Q: What is the target?

A: It is the type-1 glutamine amidotransferase domain of human mitochondrial carbamoyl-phosphate synthase, a urea cycle enzyme.

Q: Its sequence is: KVVAVDCGIKNNVIRLLVKRGAEVHLVPWNHDFTKMEYDGILIAGGPGNPALAEPLIQNVRKILESDRKEPLFGISTGNLITGLAAGAKTYKMSMANRGQNQPVLNITNKQAFITAQNHGYALDNTLPAGWKPLFVNVNDQTNEGIMHESKPFFAVQFHPEVTPGPIDTEYLFDSFFSLIKKGKAT

The starting binder, a 122-residue nanobody, is: QWQLVESGGGLVQAGGSLRLSCTASGFTISGKLLGWYRQTAGNEREWVAAILDEDTILYADSVKGRFTISRDNAKNTVYLQMNSLKPEDTAVYYCAAIDVQGKNPRRITTYWGQGTPVTVSS

In silico complex, binder last:
Amino acid sequence: KVVAVDCGIKNNVIRLLVKRGAEVHLVPWNHDFTKMEYDGILIAGGPGNPALAEPLIQNVRKILESDRKEPLFGISTGNLITGLAAGAKTYKMSMANRGQNQPVLNITNKQAFITAQNHGYALDNTLPAGWKPLFVNVNDQTNEGIMHESKPFFAVQFHPEVTPGPIDTEYLFDSFFSLIKKGKAT
Amino acid sequence: QWQLVESGGGLVQAGGSLRLSCTASGFTISGKLLGWYRQTAGNEREWVAAILDEDTILYADSVKGRFTISRDNAKNTVYLQMNSLKPEDTAVYYCAAIDVQGKNPRRITTYWGQGTPVTVSS
């Protein structure tokens, strides 16, 4: 069971979850999902200023600060919301990242990808305690993803459901499901 | 204390070649993502090439096949070999080192050079 929080979620994100066997429960961004039972939660949306979604930020913060251990995966706006909930800052970019030619580097495994992006805000490059950068944009050195140091929470700024380059980023959905399976087996 | 110094820029005719070097002092380039960027007056800085290691090398479409990035960790230096130069390649070229594994794991730190001008005449 996967709760998908709709902040402008793309249909292909839902298809990728269903393809991997998820029972998808789509909820509005302002729904109080903190009391729901789920095996994983995904937060995805389109462009815009994430600071305007205060109820969502507060609900995600409750999850991050709780004893809950279910995996959390943020996509695009979900990266910004997760970061804000964790205590990070956002800023409006002087040049928005909108296109299908954005090179990113996965900091943890040192793999590089060409990605599709559509966002005008970014997380500050200094993250709060307990969090570290997961991806960086090679063009402009902006944050492209975050991960918690010990909990199964991660997010990406690009759209992993889109494959503009020779190597796709759909493996991130497999990583999310692997974390779900690991959490259920304990 | 830390410094990145580019060299090798200058004036060259279209079709020609130049080799840019960028040497670091005050830190090691080992383990960092190294890149070359360029900027023309009145425009945003444009990414050209990046290298992490032998297996992780990226090029902008506009230079692919003409430019080659390489690194020499022992000399603490990154290179950009620019062949088949075009007037459109005229810019100030900057090197950068992106530290994603520094002492503060919660921060992405970028070191920038001062730039070296390249002019490609027609």
């Amino acid at each position: 069971k996967v709760v998908a929080v709709d902040c402008g979620i793309k249909n292909n994100v839902i298809r990728l979850l269903v393809k991997r066997g998820a029972e998808v429960h789509l909820v509005p961004w302002n729904h109080d999902f903190t009391k729901m039972e789920y095996d994983g939660i995904l937060i995805a949306g389109g462009p815009g200023n994430p600071a305007l979604a205060e109820p969502l930020i507060q609900n995600v913060r409750k999850i991050l600060e709780s004893d809950r251990k279910e995996p959390l995966f943020g996509i695009s706006t979900g990266n910004l919301i997760t970061g804000l909930a964790a205590g990070a800052k956002t800023y409006k970019m002087s040049m928005a990242n909108r296109g299908q030619n954005q090179p990113v580097l996965n900091i943890t495994n040192k793999q590089a990808f060409i990605t599709a992006q559509n966002h005008g805000y970014a997380l500050d490059n200094t993250l709060p305690a307990g969090w570290k950068p997961l991806f960086v944009n090679v063009n402009d050195q902006t944050n492209e993803g975050i991960m918690h140091e010990s909990k199964p929470f991660f997010a990406v700024q690009f759209h992993p459901e889109v494959t503009p380059g020779p190597i796709d980023t759909e493996y991130l959905f497999d990583s999310f499901f692997s974390l779900i399976k690991k959490g259920k087996a304990t | 204390q830390w410094q990145l110094v580019e060299s090798g820029g200058g004036l060259v005719q279209a079709g020609g070649s130049l080799r840019l070097s960028c040497t670091a002092s005050g830190f090691t380039i080992s383990g960092k993502l190294l890149g070359w960027y360029r900027q023309t007056a009145g425009n945003e800085r444009e990414w050209v090439a990046a290298i992490l290691d032998e297996d992780t090398i990226l090029y902008a479409d506009s230079v692919k096949g003409r430019f080659t990035i390489s690194r020499d960790n022992a000399k603490n230096t990154v290179y950009l070999q620019m062949n088949s130069l075009k007037p459109e390649d005229t810019a100030v070229y900057y090197c950068a080192a992106i530290d994603v594994q520094g002492k503060n794991p919660r921060r992405i730190t970028t070191y920038w050079g001062q730039g070296t001008p390249v002019t490609v005449s027609s």

Where do they meet?

A: On a patch of target strands and loops, where nonpolar L105, I107, V136 and V138 lie among polar K110, N125 and Q141. The binder approaches with its three CDR loops and part of its framework. Numbering runs sequentially along each chain, with no antibody scheme. All structures and binding effects here are computed, not measured.

Q: The start is the incumbent, the design to beat. What does T28S+V100L+G102K do to it?

A: It ranks far worse. In the start, V100 of CDR3 rests against target I107, while T28 in CDR1 and G102 in CDR3 have no lasting contact. The variant cannot be placed reliably, so contacts don't explain the drop, and no single change can be blamed.

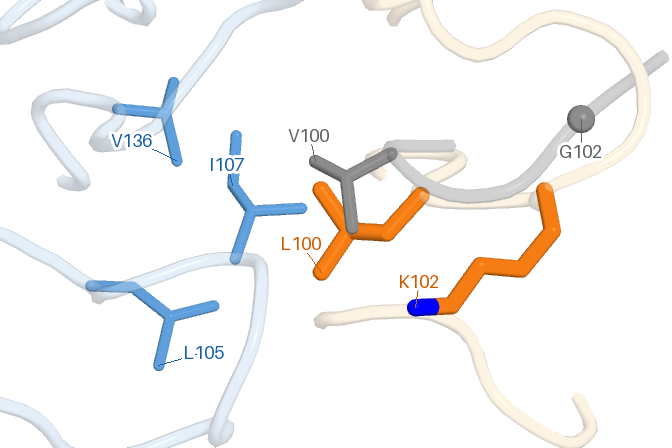
V100L+G102K near target L105, I107 and V136, with old side chains gray, new ones orange and target residues blue. Each close-up shows one of several predicted models, with close polar atoms joined by dashes; some don't hold up in repeat predictions, and the text doesn't count them.

Q: And L52D?

A: Predicted affinity is far lower. L52 in CDR2 lies against target L105 and K110, and with aspartate no dependable pose emerges. A nearby lysine might seem to invite an acid, but the likely cost is losing nonpolar contact and putting a charge beside a leucine.

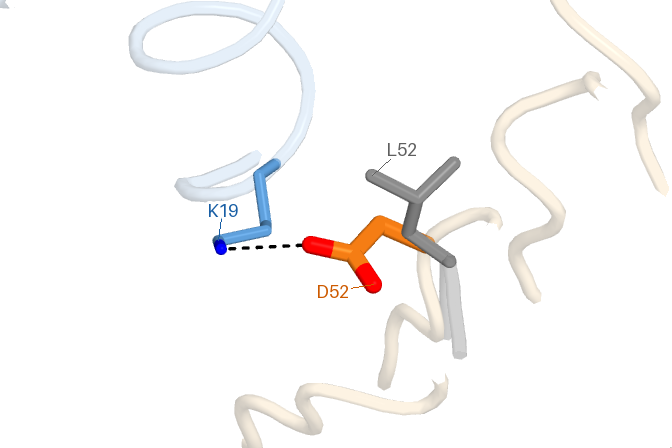
L52D, with the old binder overlaid on the new pose and target K19 drawn.

Q: What about R107D?

A: By the model, it is far less likely to bind. R107 in CDR3 hydrogen-bonds to target T126, and its neighbors R106 and I108 pair backbone to backbone with target L127 and N125. The variant's placement is uncertain, but reversing the charge may unsettle this paired stretch.

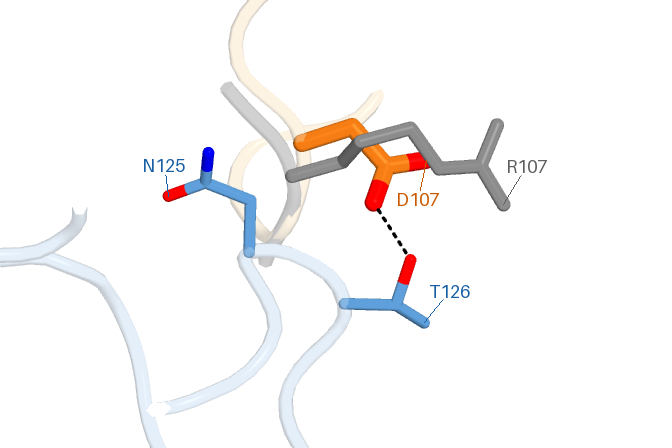
R107D beside target N125 and T126.

Q: How does E54G+V100L+K103R fare?

A: It ranks about the same, so the start remains the incumbent. Leucine at 100 meets target I107 as valine does, and positions 54 in CDR2 and 103 in CDR3 stay off the target. Binder L33 loses touch with target L105. V100L can evidently be tolerated, making it an unlikely sole cause of the first step's drop.

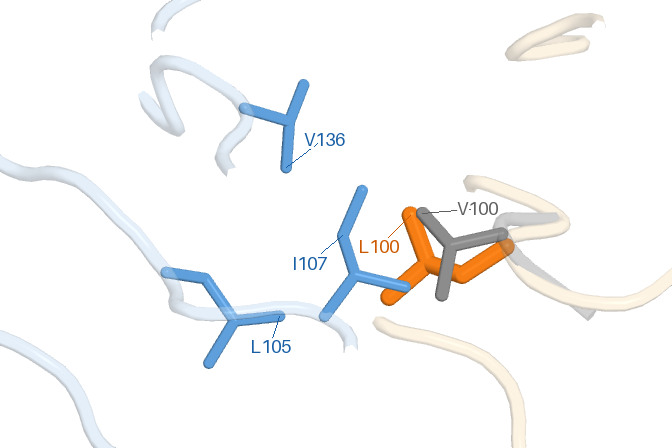
V100L with target L105, I107 and V136.

Q: And K103S alone?

A: It ranks slightly better and becomes the incumbent. Neither lysine nor serine here engages the target steadily. Elsewhere, binder R107 loses its hydrogen bond to target T126, and framework W112 leaves target Q141, so the contacts don't account for the gain.

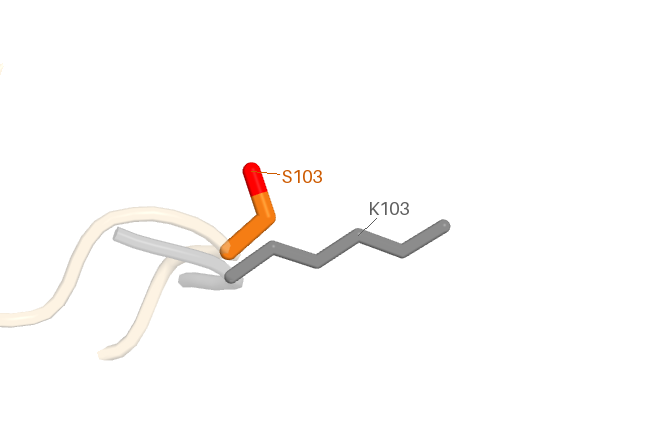
K103S, with no target residue near enough to draw.

Q: What comes of E54G+V100L+S103K?

A: Predicted affinity is essentially unchanged, and the incumbent stays. The longer L100 reaches target V136 as well as I107, binder W112 returns to target Q141, and positions 54 and 103 remain unengaged. This is the fourth step's sequence again. Its tie with both incumbents underlines how small the K103S effect is.

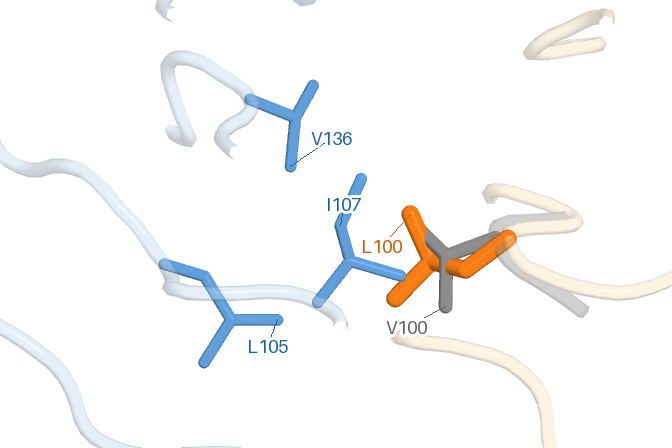
V100L alongside target L105, I107 and V136.

Q: What does L58M+V100L+Q101G do?

A: It outperforms the incumbent in silico, and all three changes carry forward. In CDR2, methionine at 58 covers target A112 and V138, as leucine does before it. L100 keeps the contact with target I107, which binder Q101 only grazes and G101 leaves alone. Binder T110 eases away from target Q141. Flexible methionine may fit better, or glycine may relax CDR3, but neither is tested alone.

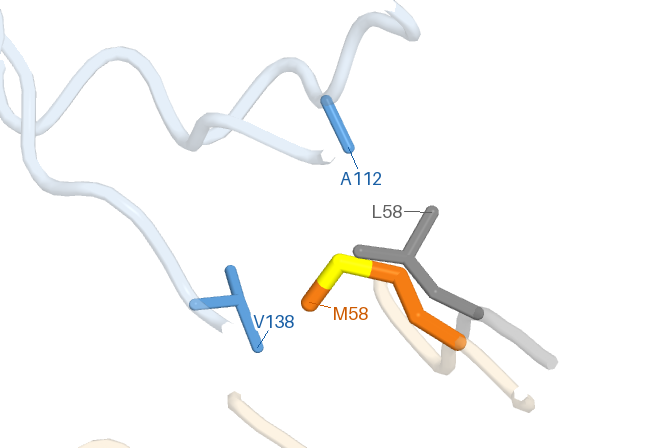
L58M next to target A112 and V138.

Q: How about T28S+S30D+K32M?

A: The ranking hardly moves, and the changes are not kept. These CDR1 positions lack steady contact before and after, which may be why the shift in charge matters little. Binder T110 and W112 settle against target Q141 without evident benefit.

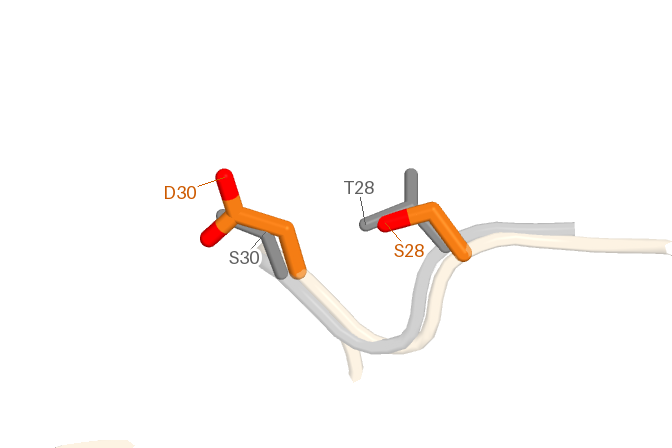
T28S+S30D, with no target residue within drawing range.

Q: And T110S?

A: It ranks worse. Threonine and serine at this CDR3 position both just brush target Q141, so the contacts give no clear reason. Serine keeps the hydroxyl but lacks the methyl group, and threonine's branching may help hold the end of the loop in shape.

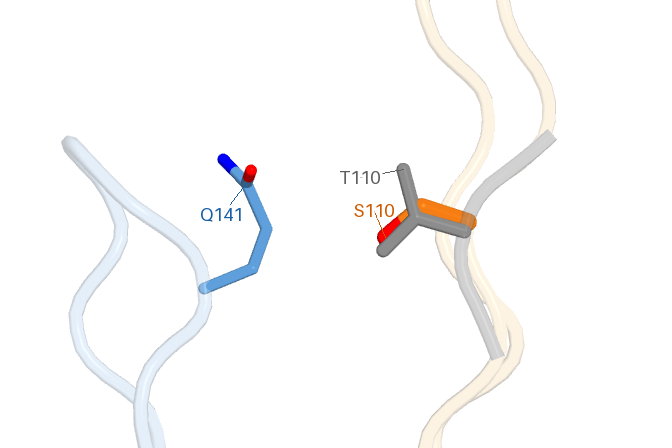
T110S near target Q141.

Q: What happens with L52W+I98T+I108V?

A: Predicted affinity is lower. Tryptophan at 52 keeps target K110 but loses L105. In CDR3, I98 sits against target Q141, which the smaller threonine scarcely reaches. V108 retains the backbone bond to target N125 and contact with P133, but gives up target I107 and V136. Binder L100 gains target K110, and binder T110 gains target Q141. Poorer nonpolar packing is a plausible cause, though the three effects cannot be separated.

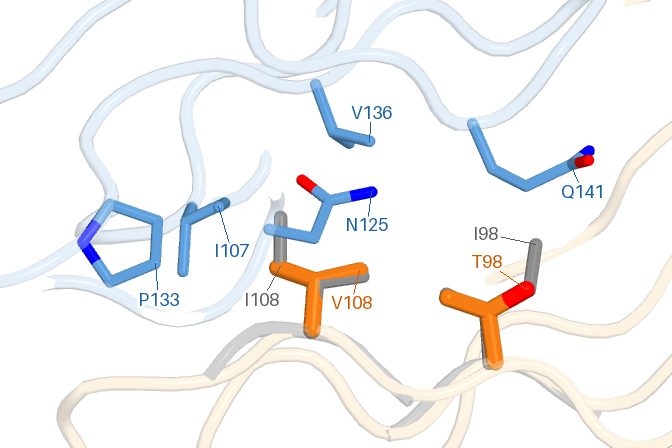
I98T+I108V among target I107, N125, P133, V136 and Q141.

Q: And P105R+R107S+I108L, all in CDR3?

A: It underperforms in silico. Position 105 skims target K132 and P133 either way. S107 stays against target T126 and adds a hydrogen bond to it. L108 keeps target N125, P133 and V136 but loses I107. Binder R106 also picks up target W131, and binder T110 and W112 close on target Q141. Losing proline's rigidity or isoleucine's shape might outweigh those additions, but no change is isolated.

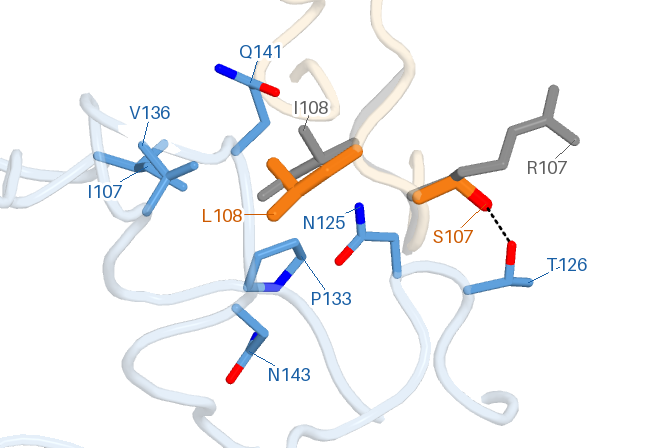
R107S+I108L with target I107, N125, T126, P133, V136, Q141 and N143.

Q: What does T28S do by itself?

A: It performs on a par with the incumbent in silico and is left behind. Neither residue holds a target contact, though binder W112 regains target Q141. The same loss of a methyl group that costs something at 110 seems harmless here.

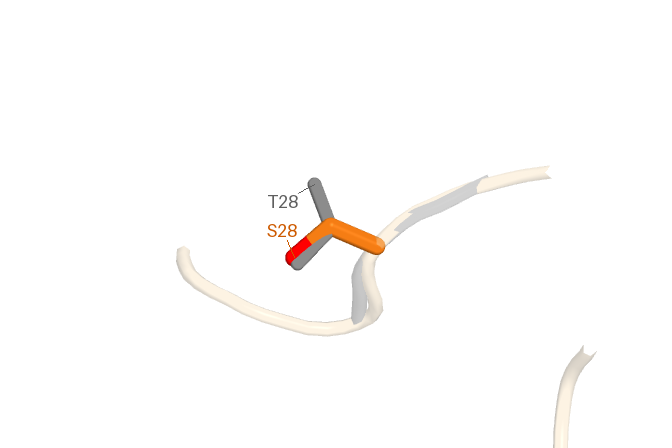
T28S, with no target residue close enough to show.

Q: What about K32M+D55E+G102K?

A: By the model, it is slightly more likely to bind, and it becomes the incumbent. These positions, one in each CDR, have no persistent target contact in either form, leaving the gain unexplained. Each change from the first step has now been tolerated in another setting, so that drop may reflect their combination or the surrounding sequence.

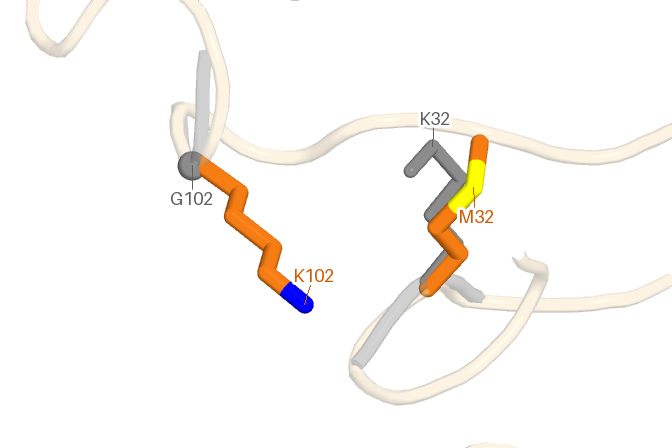
K32M+G102K, with no target residue near enough to appear.

Q: And I98Q?

A: It ranks far worse, and isoleucine stays. Glutamine still lies against target Q141, but other CDR3 contacts give way: L100 leaves target V136, R106 loses a hydrogen bond to the backbone of target L127, and I108 no longer nestles against target N125. This suggests that branched, nonpolar I98 supports the loop's shape, even though its target partner is polar.

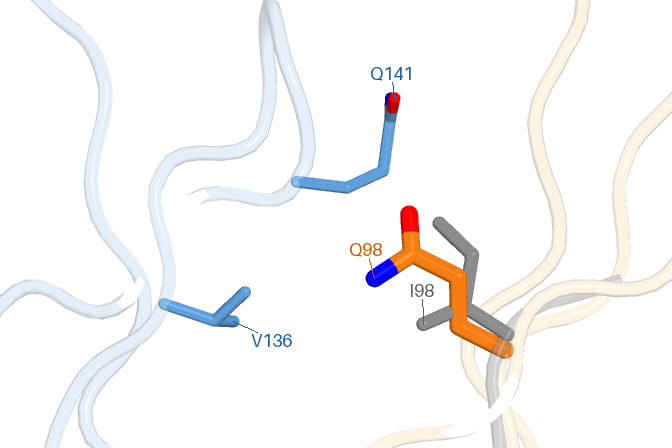
I98Q with target V136 and Q141.

Q: Which design ranks best overall?

A: The one carrying K32M+D55E+L58M+V100L+Q101G+G102K+K103S: QWQLVESGGGLVQAGGSLRLSCTASGFTISGMLLGWYRQTAGNEREWVAAILDEETIMYADSVKGRFTISRDNAKNTVYLQMNSLKPEDTAVYYCAAIDLGKSNPRRITTYWGQGTPVTVSS

Its predicted affinity is far higher than the start's, and its interface is modelled with moderate confidence.

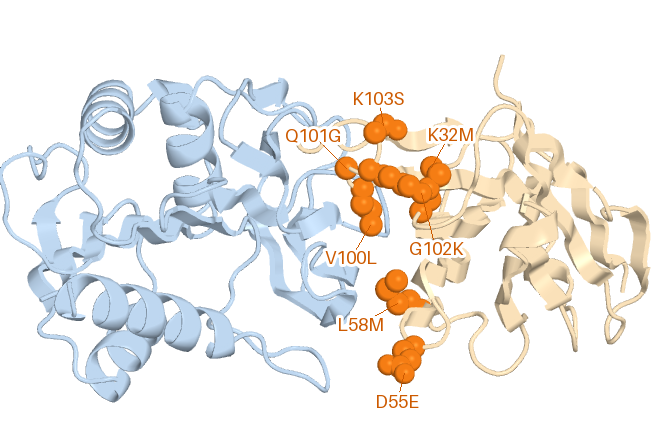
The whole final complex, with the target pale blue, the binder pale orange and side chains that differ from the start as orange spheres.

Q: What does this target want from a binder?

A: The predictions favor nonpolar side chains of the right shape: binder L52 against target L105 and K110, I108 against target P133 and V136, and I98 beside target Q141. Threonine is preferred to serine at binder position 110. Binder M58 on target A112 and V138, and binder L100 on target I107 and V136, fit this pattern, though neither earns individual credit.

The favored pose also pairs the backbones of binder R106 and I108 with target L127 and N125. Binder Y37 hydrogen-bonds to target V138 and Q141, binder T56 bonds to the backbone of target K110, and aromatic binder W47 covers target P103, V138 and N139. No step tests alternatives to those three binder residues.

The predictions disfavor aspartate at binder positions 52 and 107 and glutamine at 98. Less certainly, since the changes come in groups, they also disfavor a bulky ring at 52, threonine at 98 and replacing isoleucine at 108. Loop positions away from the target generally leave more freedom and offer small predicted gains.